The starting design was a nanobody modelled against an HTH cro/C1-type domain-containing protein from Bacillota, where it lay across a largely nonpolar surface of helices and loops. All structures and binding outcomes described here were computed, and none came from experiment.

Target sequence: MYIGDIIKAFREEHQLSQETFAAKAGLTVSEINTLEQNFQDGSSTPVPVAIRQIKGIAQAMEQPMPVIMSQIPSNQQVVVNVVAESDQPHAK

Starting nanobody, numbered sequentially rather than by an antibody scheme: QVQLVESGGGLVQAGGSLRLSCAASESISSFDYMGWFRQAPGPEREFVATIKIADDTTYYRNSVKGRFTISRDNAKNTVYLQMNNMKPEDTAVYYCAAFRIFGSGGSPFYFYWGQGTQVTVSS

Computed backbone of the complex, before any changes:
Amino acid sequence: MYIGDIIKAFREEHQLSQETFAAKAGLTVSEINTLEQNFQDGSSTPVPVAIRQIKGIAQAMEQPMPVIMSQIPSNQQVVVNVVAESDQPHAK
Amino acid sequence: QVQLVESGGGLVQAGGSLRLSCAASESISSFDYMGWFRQAPGPEREFVATIKIADDTTYYRNSVKGRFTISRDNAKNTVYLQMNNMKPEDTAVYYCAAFRIFGSGGSPFYFYWGQGTQVTVSS
């Protein structure tokens, strides 16, 4: 499953808004919304996900990072930094 | 190059116990997590247990909580899975896994997998 599918399934199971999930993950709502779209604007390319974002998602779901990582397909790029809304690292 | 070698698999009767070992070719303190996944006949490998190396926090699949215990011995570079009160549904190939996160460049993470060890629980 793409990371956006994982997030959406968890939020729906636990009746969480994107806003509430983002707060639990220490991420912005914009980041969660972008990931839940699964694909970059009008393309078949999955949105990339940063390690920091996966760490926050794992924390929000109370799951260890390897469980989340093992579910992501090989064609969804995991990166050090993303283009949008990073506090520290350069965007990709 | 990281190598993980599992041992301790076999046949056990329901209600019995087995202990799996996973020896790593390098210090396990170099990993972020180590743990166990399993694959029954079917397409998907499922999570069983993991230990976060930095602080010994453990995580379990709900169906094994209270029956399985993960532990480590740093001096032996080994992680263990103690499986008690085993059930036929625990029958699977058990894979040791190690997970490492890199902070920059190249791939940001790696999974390392053992070859697997068969565990069969007879009723």

The binder's Tyr33 (CDR1), Thr50 and Tyr59 (CDR2) gathered around target Pro64. Along the adjoining target helix, Pro66, Val67, Met69 and Ser70 met the binder's Tyr33, framework Phe37 and Phe47, and CDR3 Phe99 and Phe111. Also in CDR3, Ile101 rested on target Ile51 and Met65, while Pro108 and Phe109 reached the target loop from Val78 to Val80.

## Variant 1: positions 50 and 103

Changing threonine 50 to isoleucine and glycine 103 to leucine was expected to enhance affinity. Ile50 kept target Pro64 and added Pro66, plausibly because a hydrocarbon branch suits proline rings better than a hydroxyl does. Leu103 in CDR3 only grazed target Ile51 and Val80. Both substitutions passed into the incumbent, the best design so far and the parent of each new variant.

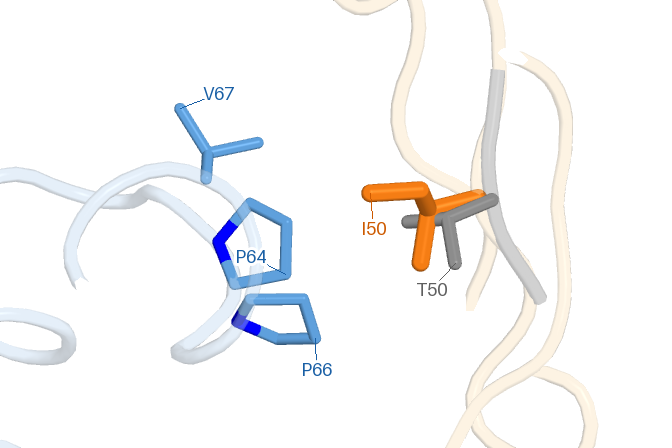
Threonine 50 to isoleucine near target Pro64, Pro66 and Val67, with the old side chain gray, the new one orange and target residues blue. These views use one predicted model apiece and draw its polar contacts as dashes; some don't hold up in repeat predictions, and the text doesn't count them.

## Variant 2: positions 33, 59 and 111

With tyrosine 33 to methionine, tyrosine 59 to isoleucine and phenylalanine 111 to serine, predicted affinity was far lower. The three rings had covered target Gln63, Pro64, Pro66, Met69 and Ser70, and without them the nanobody could not be placed reliably.

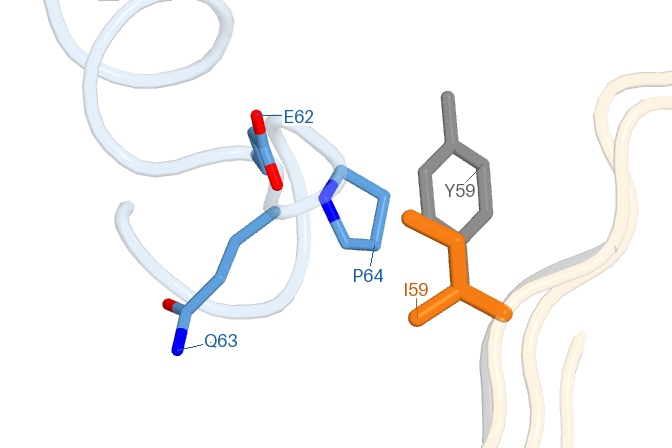
Tyrosine 59 to isoleucine, laid onto the incumbent's pose near target Glu62, Gln63 and Pro64.

## Variant 3: positions 59 and 99

The calculation strongly disfavored tyrosine 59 to serine with phenylalanine 99 to tryptophan. No dependable pose emerged. Serine may have been too short to cover target Gln63 and Pro64, or tryptophan too bulky for the space by target Pro66 and Met69.

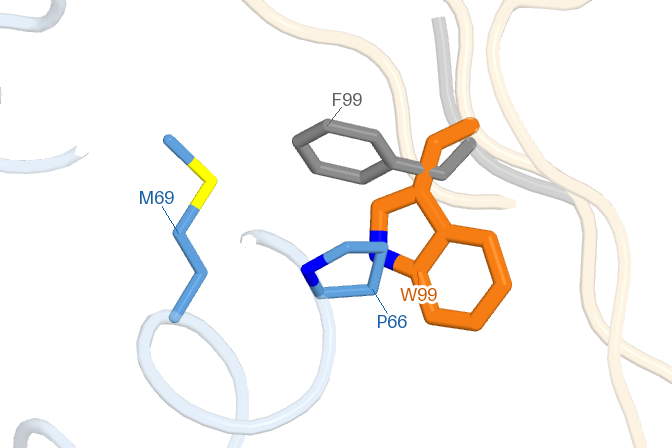
Phenylalanine 99 to tryptophan, overlaid on the incumbent's pose beside target Pro66 and Met69.

## Variant 4: positions 99, 102 and 111

A variant combining phenylalanine 99 to serine, phenylalanine 102 to leucine and phenylalanine 111 to glutamine came out far behind in the prediction. Its placement was uncertain. Phe102 had merely brushed target Val80, so losing two rings from target Pro66 and Met69 seemed the likelier cause.

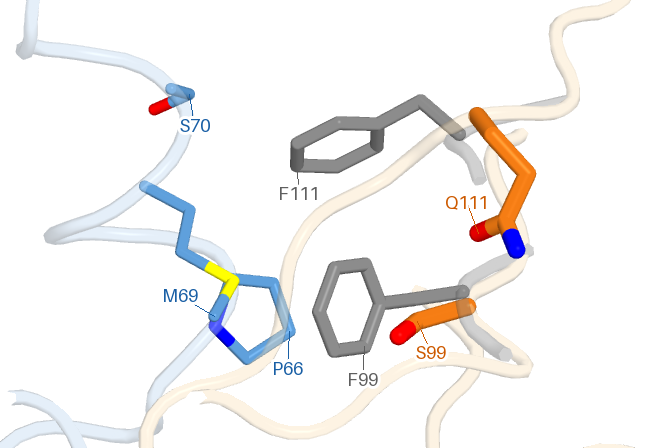
Phenylalanine 111 to glutamine and phenylalanine 99 to serine, set on the incumbent's pose by target Pro66, Met69 and Ser70.

## Variant 5: positions 33 and 108

Tyrosine 33 to phenylalanine with proline 108 to isoleucine was expected to reduce affinity. The pose shifted, and residue 33 lost target Pro64 while residue 108 lost target Ile51, which it touched in the incumbent. Either the tyrosine hydroxyl or proline's fixed backbone may have helped seat the binder.

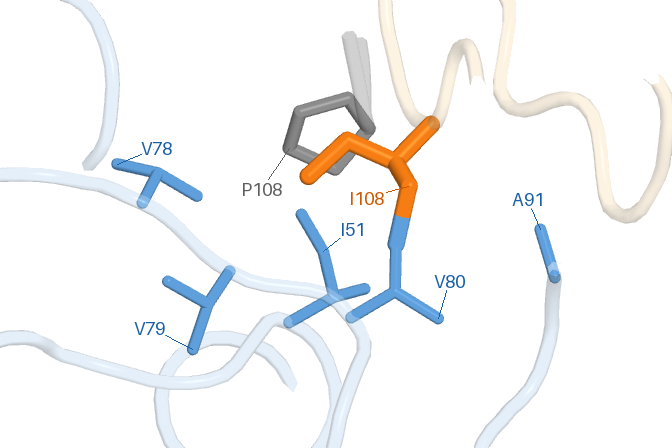
Proline 108 to isoleucine near target Ile51 and Val78 to Val80.

## Variant 6: positions 59 and 99

After tyrosine 59 to glutamate and phenylalanine 99 to leucine, the nanobody was predicted to bind more weakly. Leu99 still met target Pro66 and Met69, but Glu59 lost target Gln63 and brought a charge near the nonpolar Pro64. The binder's Tyr33 and Pro108 also slipped from target Pro64 and Val80, respectively.

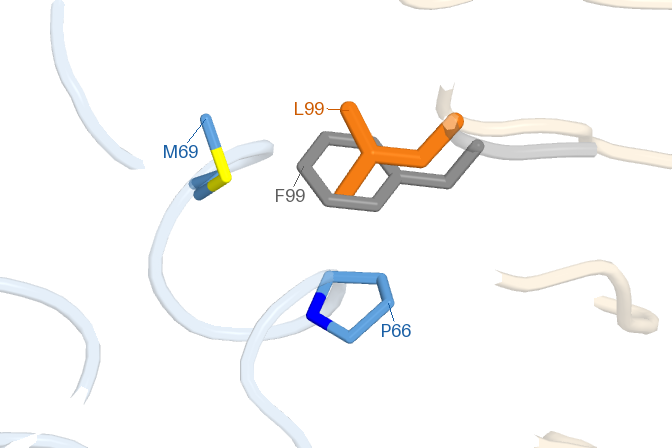
Phenylalanine 99 to leucine beside target Pro66 and Met69.

## Variant 7: positions 103 and 108

Predicted affinity was lower for leucine 103 to serine with proline 108 to aspartate. Pro108 had lain against target Ile51 and the three loop valines, whereas Asp108 only skimmed target Ile51 and His90, perhaps because burying a carboxylate is costly. Ser103 found no steady partner. The pose moved, bringing binder Ser107 onto target Val80 and binder Phe109 onto target Ile51.

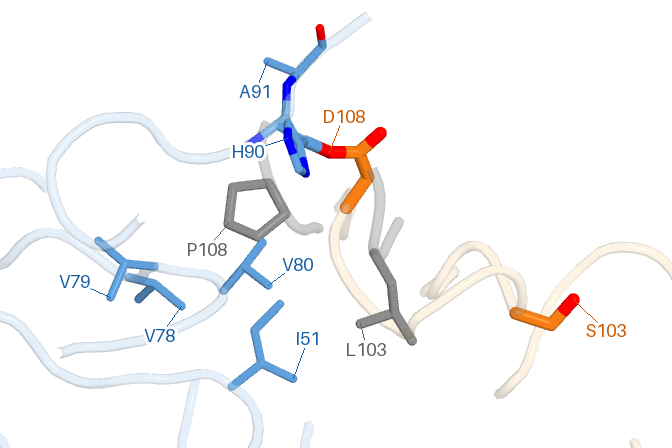
Proline 108 to aspartate and leucine 103 to serine near target Ile51, Val78 to Val80 and His90.

## Variant 8: positions 59 and 108

Tyrosine 59 to tryptophan with proline 108 to leucine was disfavored by the calculation. Both positions kept their partners, but binder Tyr33 lost target Pro64 and binder Phe99 lost target Met69, suggesting that the added bulk disturbed packing elsewhere.

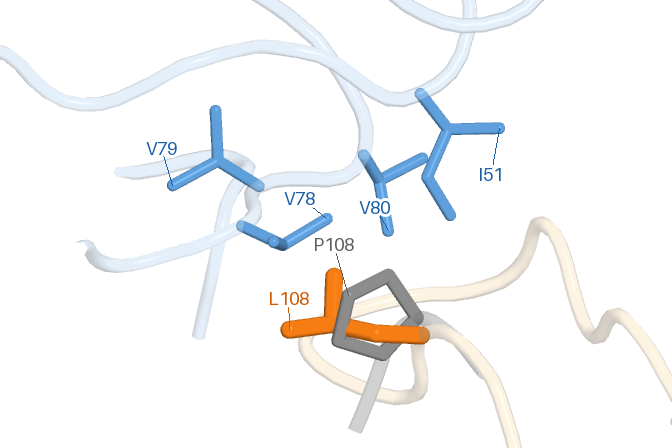
Proline 108 to leucine beside target Ile51 and Val78 to Val80.

## Variant 9: positions 102 and 109

With phenylalanine 102 to methionine and phenylalanine 109 to glycine, the nanobody was predicted to bind more tightly. Flexible Met102 settled against target Ile51 and Val80, where the ring had only grazed the valine. Gly109 gave up close packing on target Met69 and Val78, but may have let CDR3 relax. This variant became the incumbent.

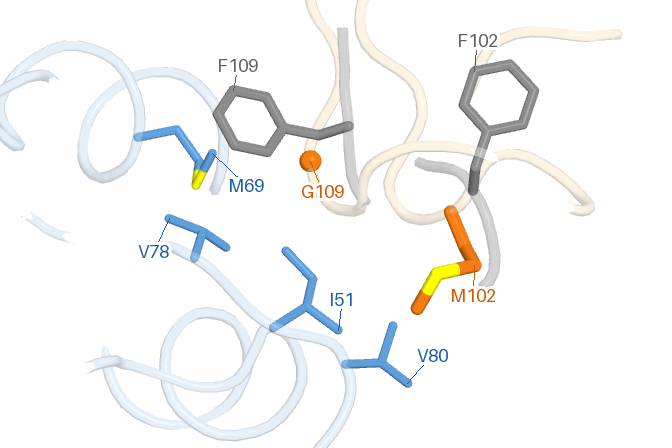
Phenylalanine 109 to glycine and phenylalanine 102 to methionine near target Ile51, Met69, Val78 and Val80.

## Variant 10: positions 109 and 111

Returning glycine 109 to phenylalanine while changing phenylalanine 111 to isoleucine lowered predicted affinity. Phe109 engaged target Ile51, Met69 and Val78, but Ile111 kept only target Met69, losing Pro66 and Ser70. Binder Tyr33 and Met102 also shed contacts, and these losses apparently outweighed the gains.

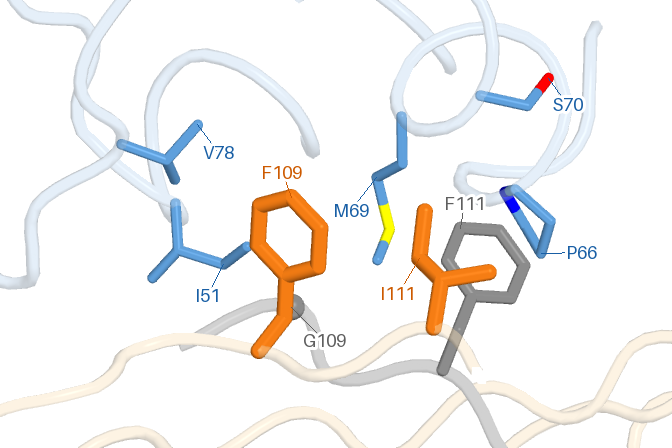
Phenylalanine 111 to isoleucine and glycine 109 to phenylalanine near target Ile51, Pro66, Met69, Ser70 and Val78.

## Variant 11: positions 59 and 99

Tyrosine 59 to phenylalanine with phenylalanine 99 to isoleucine came out behind in the prediction. Phe59 stayed on target Pro64. Phe99 had spanned target Met65, Pro66 and Met69, whereas the shorter isoleucine reached only the proline, a plausible source of the decline.

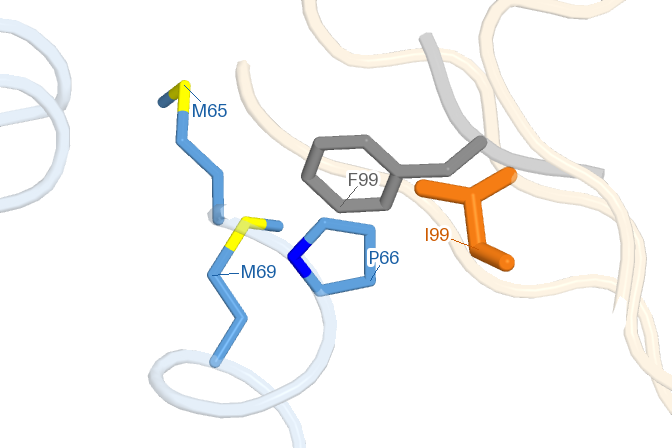
Phenylalanine 99 to isoleucine beside target Met65, Pro66 and Met69.

## Variant 12: positions 33 and 109

Much weaker binding was predicted for tyrosine 33 to asparagine with glycine 109 to isoleucine. The complex had no trustworthy arrangement. Asparagine probably could not replace a ring over target Pro64 and Pro66, and isoleucine may have constrained CDR3 near target Ile51 and Met69.

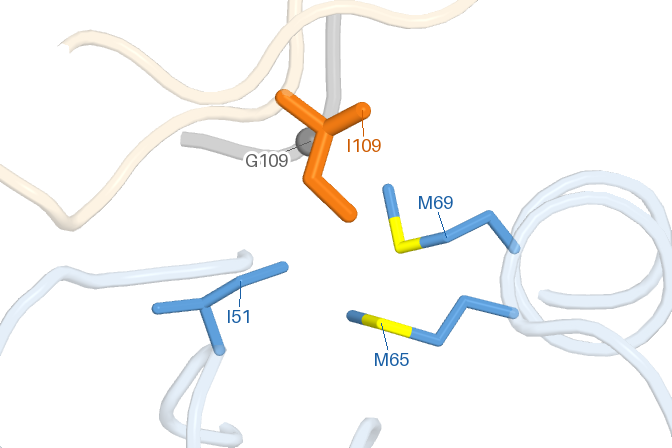
Glycine 109 to isoleucine, laid onto the incumbent's pose near target Ile51, Met65 and Met69.

## Variant 13: positions 33 and 59

Tyrosine 33 to glutamine with tyrosine 59 to proline was expected to reduce affinity sharply. Two rings flanking target Pro64 were gone, and the prediction left the pose unresolved. Proline could also have distorted the binder's strand.

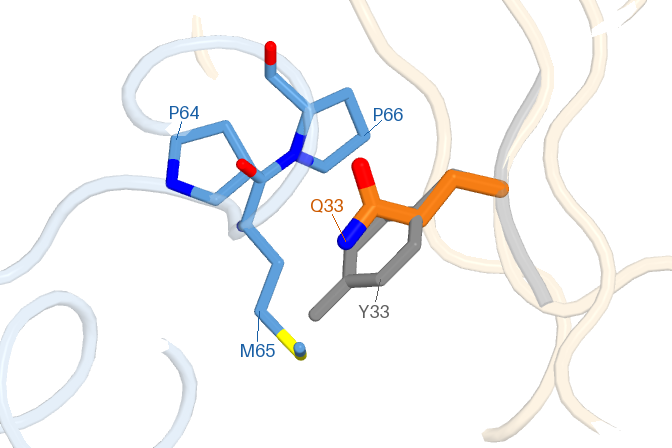
Tyrosine 33 to glutamine, overlaid on the incumbent's pose by target Pro64, Met65 and Pro66.

## Variant 14: positions 33, 99 and 111

Together, tyrosine 33 to aspartate, phenylalanine 99 to glycine and phenylalanine 111 to glycine were heavily disfavored by the calculation. They removed much of the aromatic surface facing the target between Pro64 and Ser70, and no credible binding mode remained.

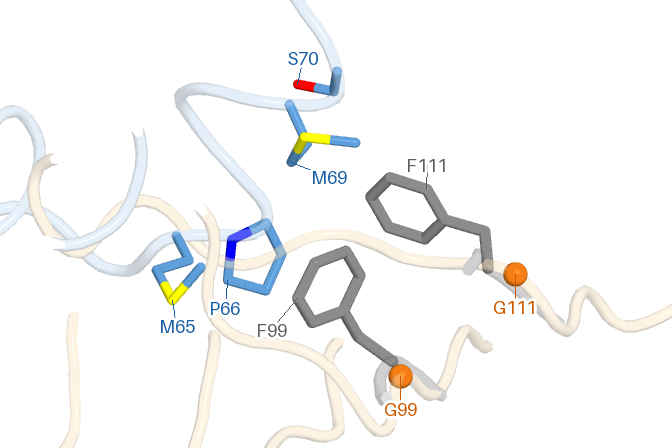
Phenylalanines 111 and 99 to glycine, set on the incumbent's pose near target Met65, Pro66, Met69 and Ser70.

## Variant 15: positions 33 and 50

Predicted affinity was far lower after tyrosine 33 to aspartate and isoleucine 50 to valine. Each original residue had bridged target Pro64 and Pro66. Of these prolines, Asp33 kept only the second and Val50 only the first, while binder Met102 left target Val80. A charge on this nonpolar patch probably added to the cost.

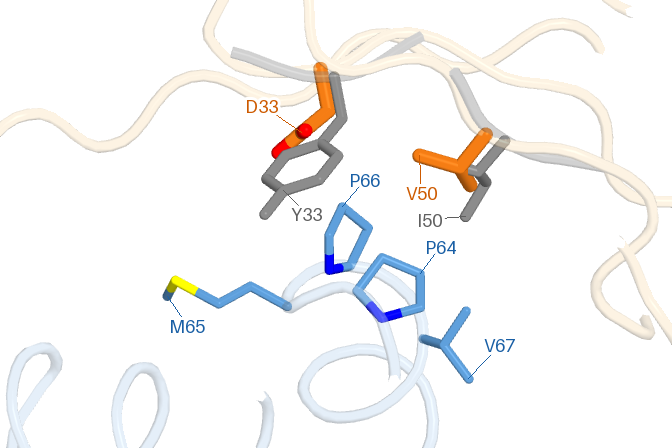
Isoleucine 50 to valine and tyrosine 33 to aspartate beside target Pro64 to Val67.

## Variant 16: positions 99, 108 and 111

Phenylalanine 99 to leucine, proline 108 to threonine and phenylalanine 111 to isoleucine left the variant far behind in the prediction. Leu99 and Ile111 kept their partners on the target helix, but Thr108 made only glancing contact with the target valines, and binder Met102 lost target Val80. The contacts did not fully explain so large a drop.

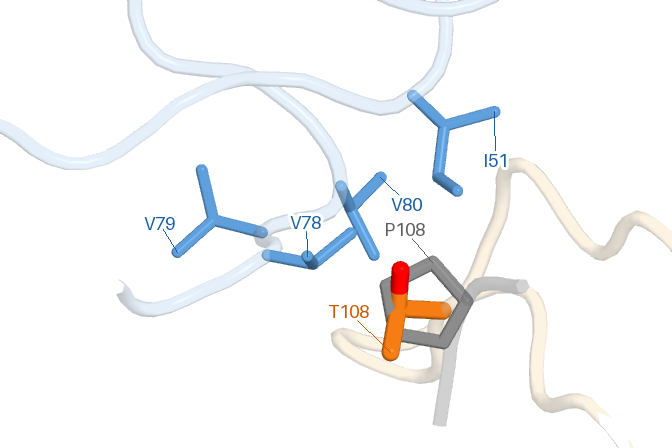
Proline 108 to threonine near target Ile51 and Val78 to Val80.

## Variant 17: positions 59, 108 and 111

Tyrosine 59 to tryptophan, proline 108 to glycine and phenylalanine 111 to leucine together came out ahead in the prediction. Gly108 traded side-chain packing for a backbone-to-backbone hydrogen bond with target Val78, perhaps helped by the flexibility and amide hydrogen that proline lacks. Trp59 stayed on target Pro64, and Leu111 kept target Met69 and Ser70 but not Pro66.

The binder's Tyr33, Ile101 and framework Trp113 gained target Met65, Ile51 and Ser70, respectively, although Met102 lost target Val80. All three substitutions entered the incumbent, with their separate contributions unknown.

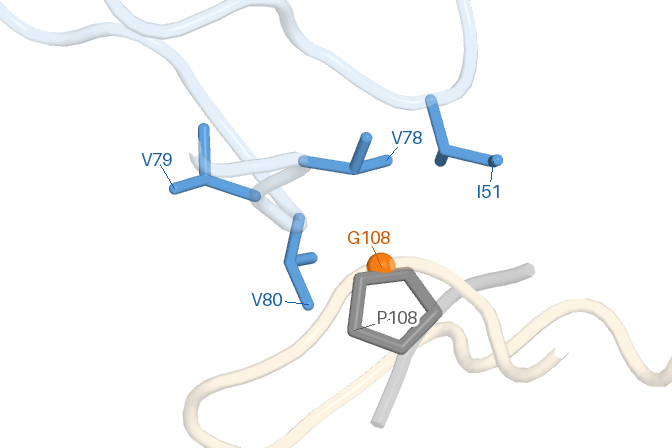
Proline 108 to glycine near target Ile51 and Val78 to Val80.

## Variant 18: positions 107 and 108

With serine 107 to isoleucine and glycine 108 to alanine, the nanobody was predicted to bind much more weakly. Ala108 retained the hydrogen bond and added packing on target Ile51, Val79 and Val80, while Ile107, like the serine, only brushed the target loop. These contacts did not account for the loss, though backbone strain was a possibility.

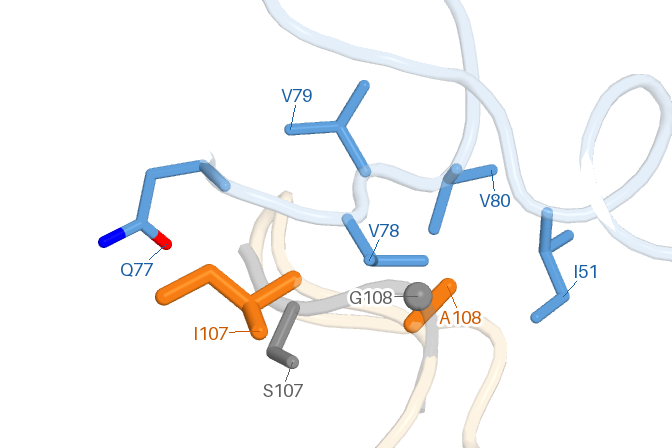
Glycine 108 to alanine and serine 107 to isoleucine near target Ile51 and Gln77 to Val80.

## Variant 19: positions 33 and 103

The calculation strongly disfavored tyrosine 33 to leucine with leucine 103 to tryptophan. It gave no reliable pose. Tyr33 had covered target Pro64, Met65 and Pro66, whereas Leu103 scarcely met target Val80, so the missing tyrosine was a likely cause, though the tryptophan could also have interfered.

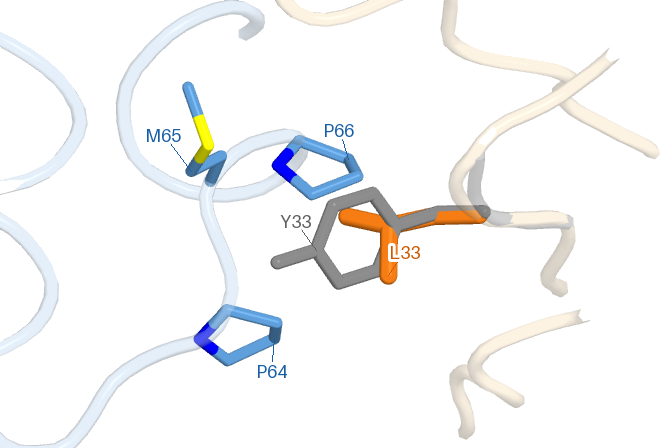
Tyrosine 33 to leucine, laid onto the incumbent's pose by target Pro64, Met65 and Pro66.

## The final design and the target's preferences

Variant 17 was the best overall, with a confidently modelled interface and far higher predicted affinity than the start. It carried Ile50, Trp59, Met102, Leu103, Gly108, Gly109 and Leu111.

Final sequence: QVQLVESGGGLVQAGGSLRLSCAASESISSFDYMGWFRQAPGPEREFVAIIKIADDTTWYRNSVKGRFTISRDNAKNTVYLQMNNMKPEDTAVYYCAAFRIMLSGGSGGYLYWGQGTQVTVSS

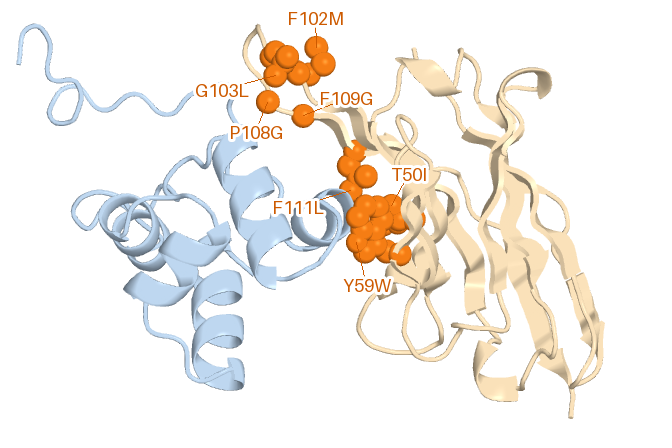
The final complex, with the target pale blue, the binder pale orange and side chains that differ from the start as orange spheres.

The predictions favored a broad nonpolar surface over the target from Pro64 to Ser70, although no substitution was tested alone. Binder Tyr33 and Phe99 appeared central, since every variant replacing either fell behind, even with another aromatic residue. Around them, the favored binder had isoleucine at 50, tyrosine or tryptophan at 59, and phenylalanine or leucine at 111, supported by Phe37, Phe47, Ile101 and Trp113.

Near target Ile51 and the valine loop, the predictions favored a pliable CDR3, with methionine at 102, glycines at 108 and 109, and a backbone hydrogen bond to target Val78. Proline was workable at 108, but every replacement tried other than glycine belonged to a disfavored variant. The calculations argued for avoiding those replacements, added bulk at 109, and small polar or charged residues in place of the rings facing the target's prolines and methionines.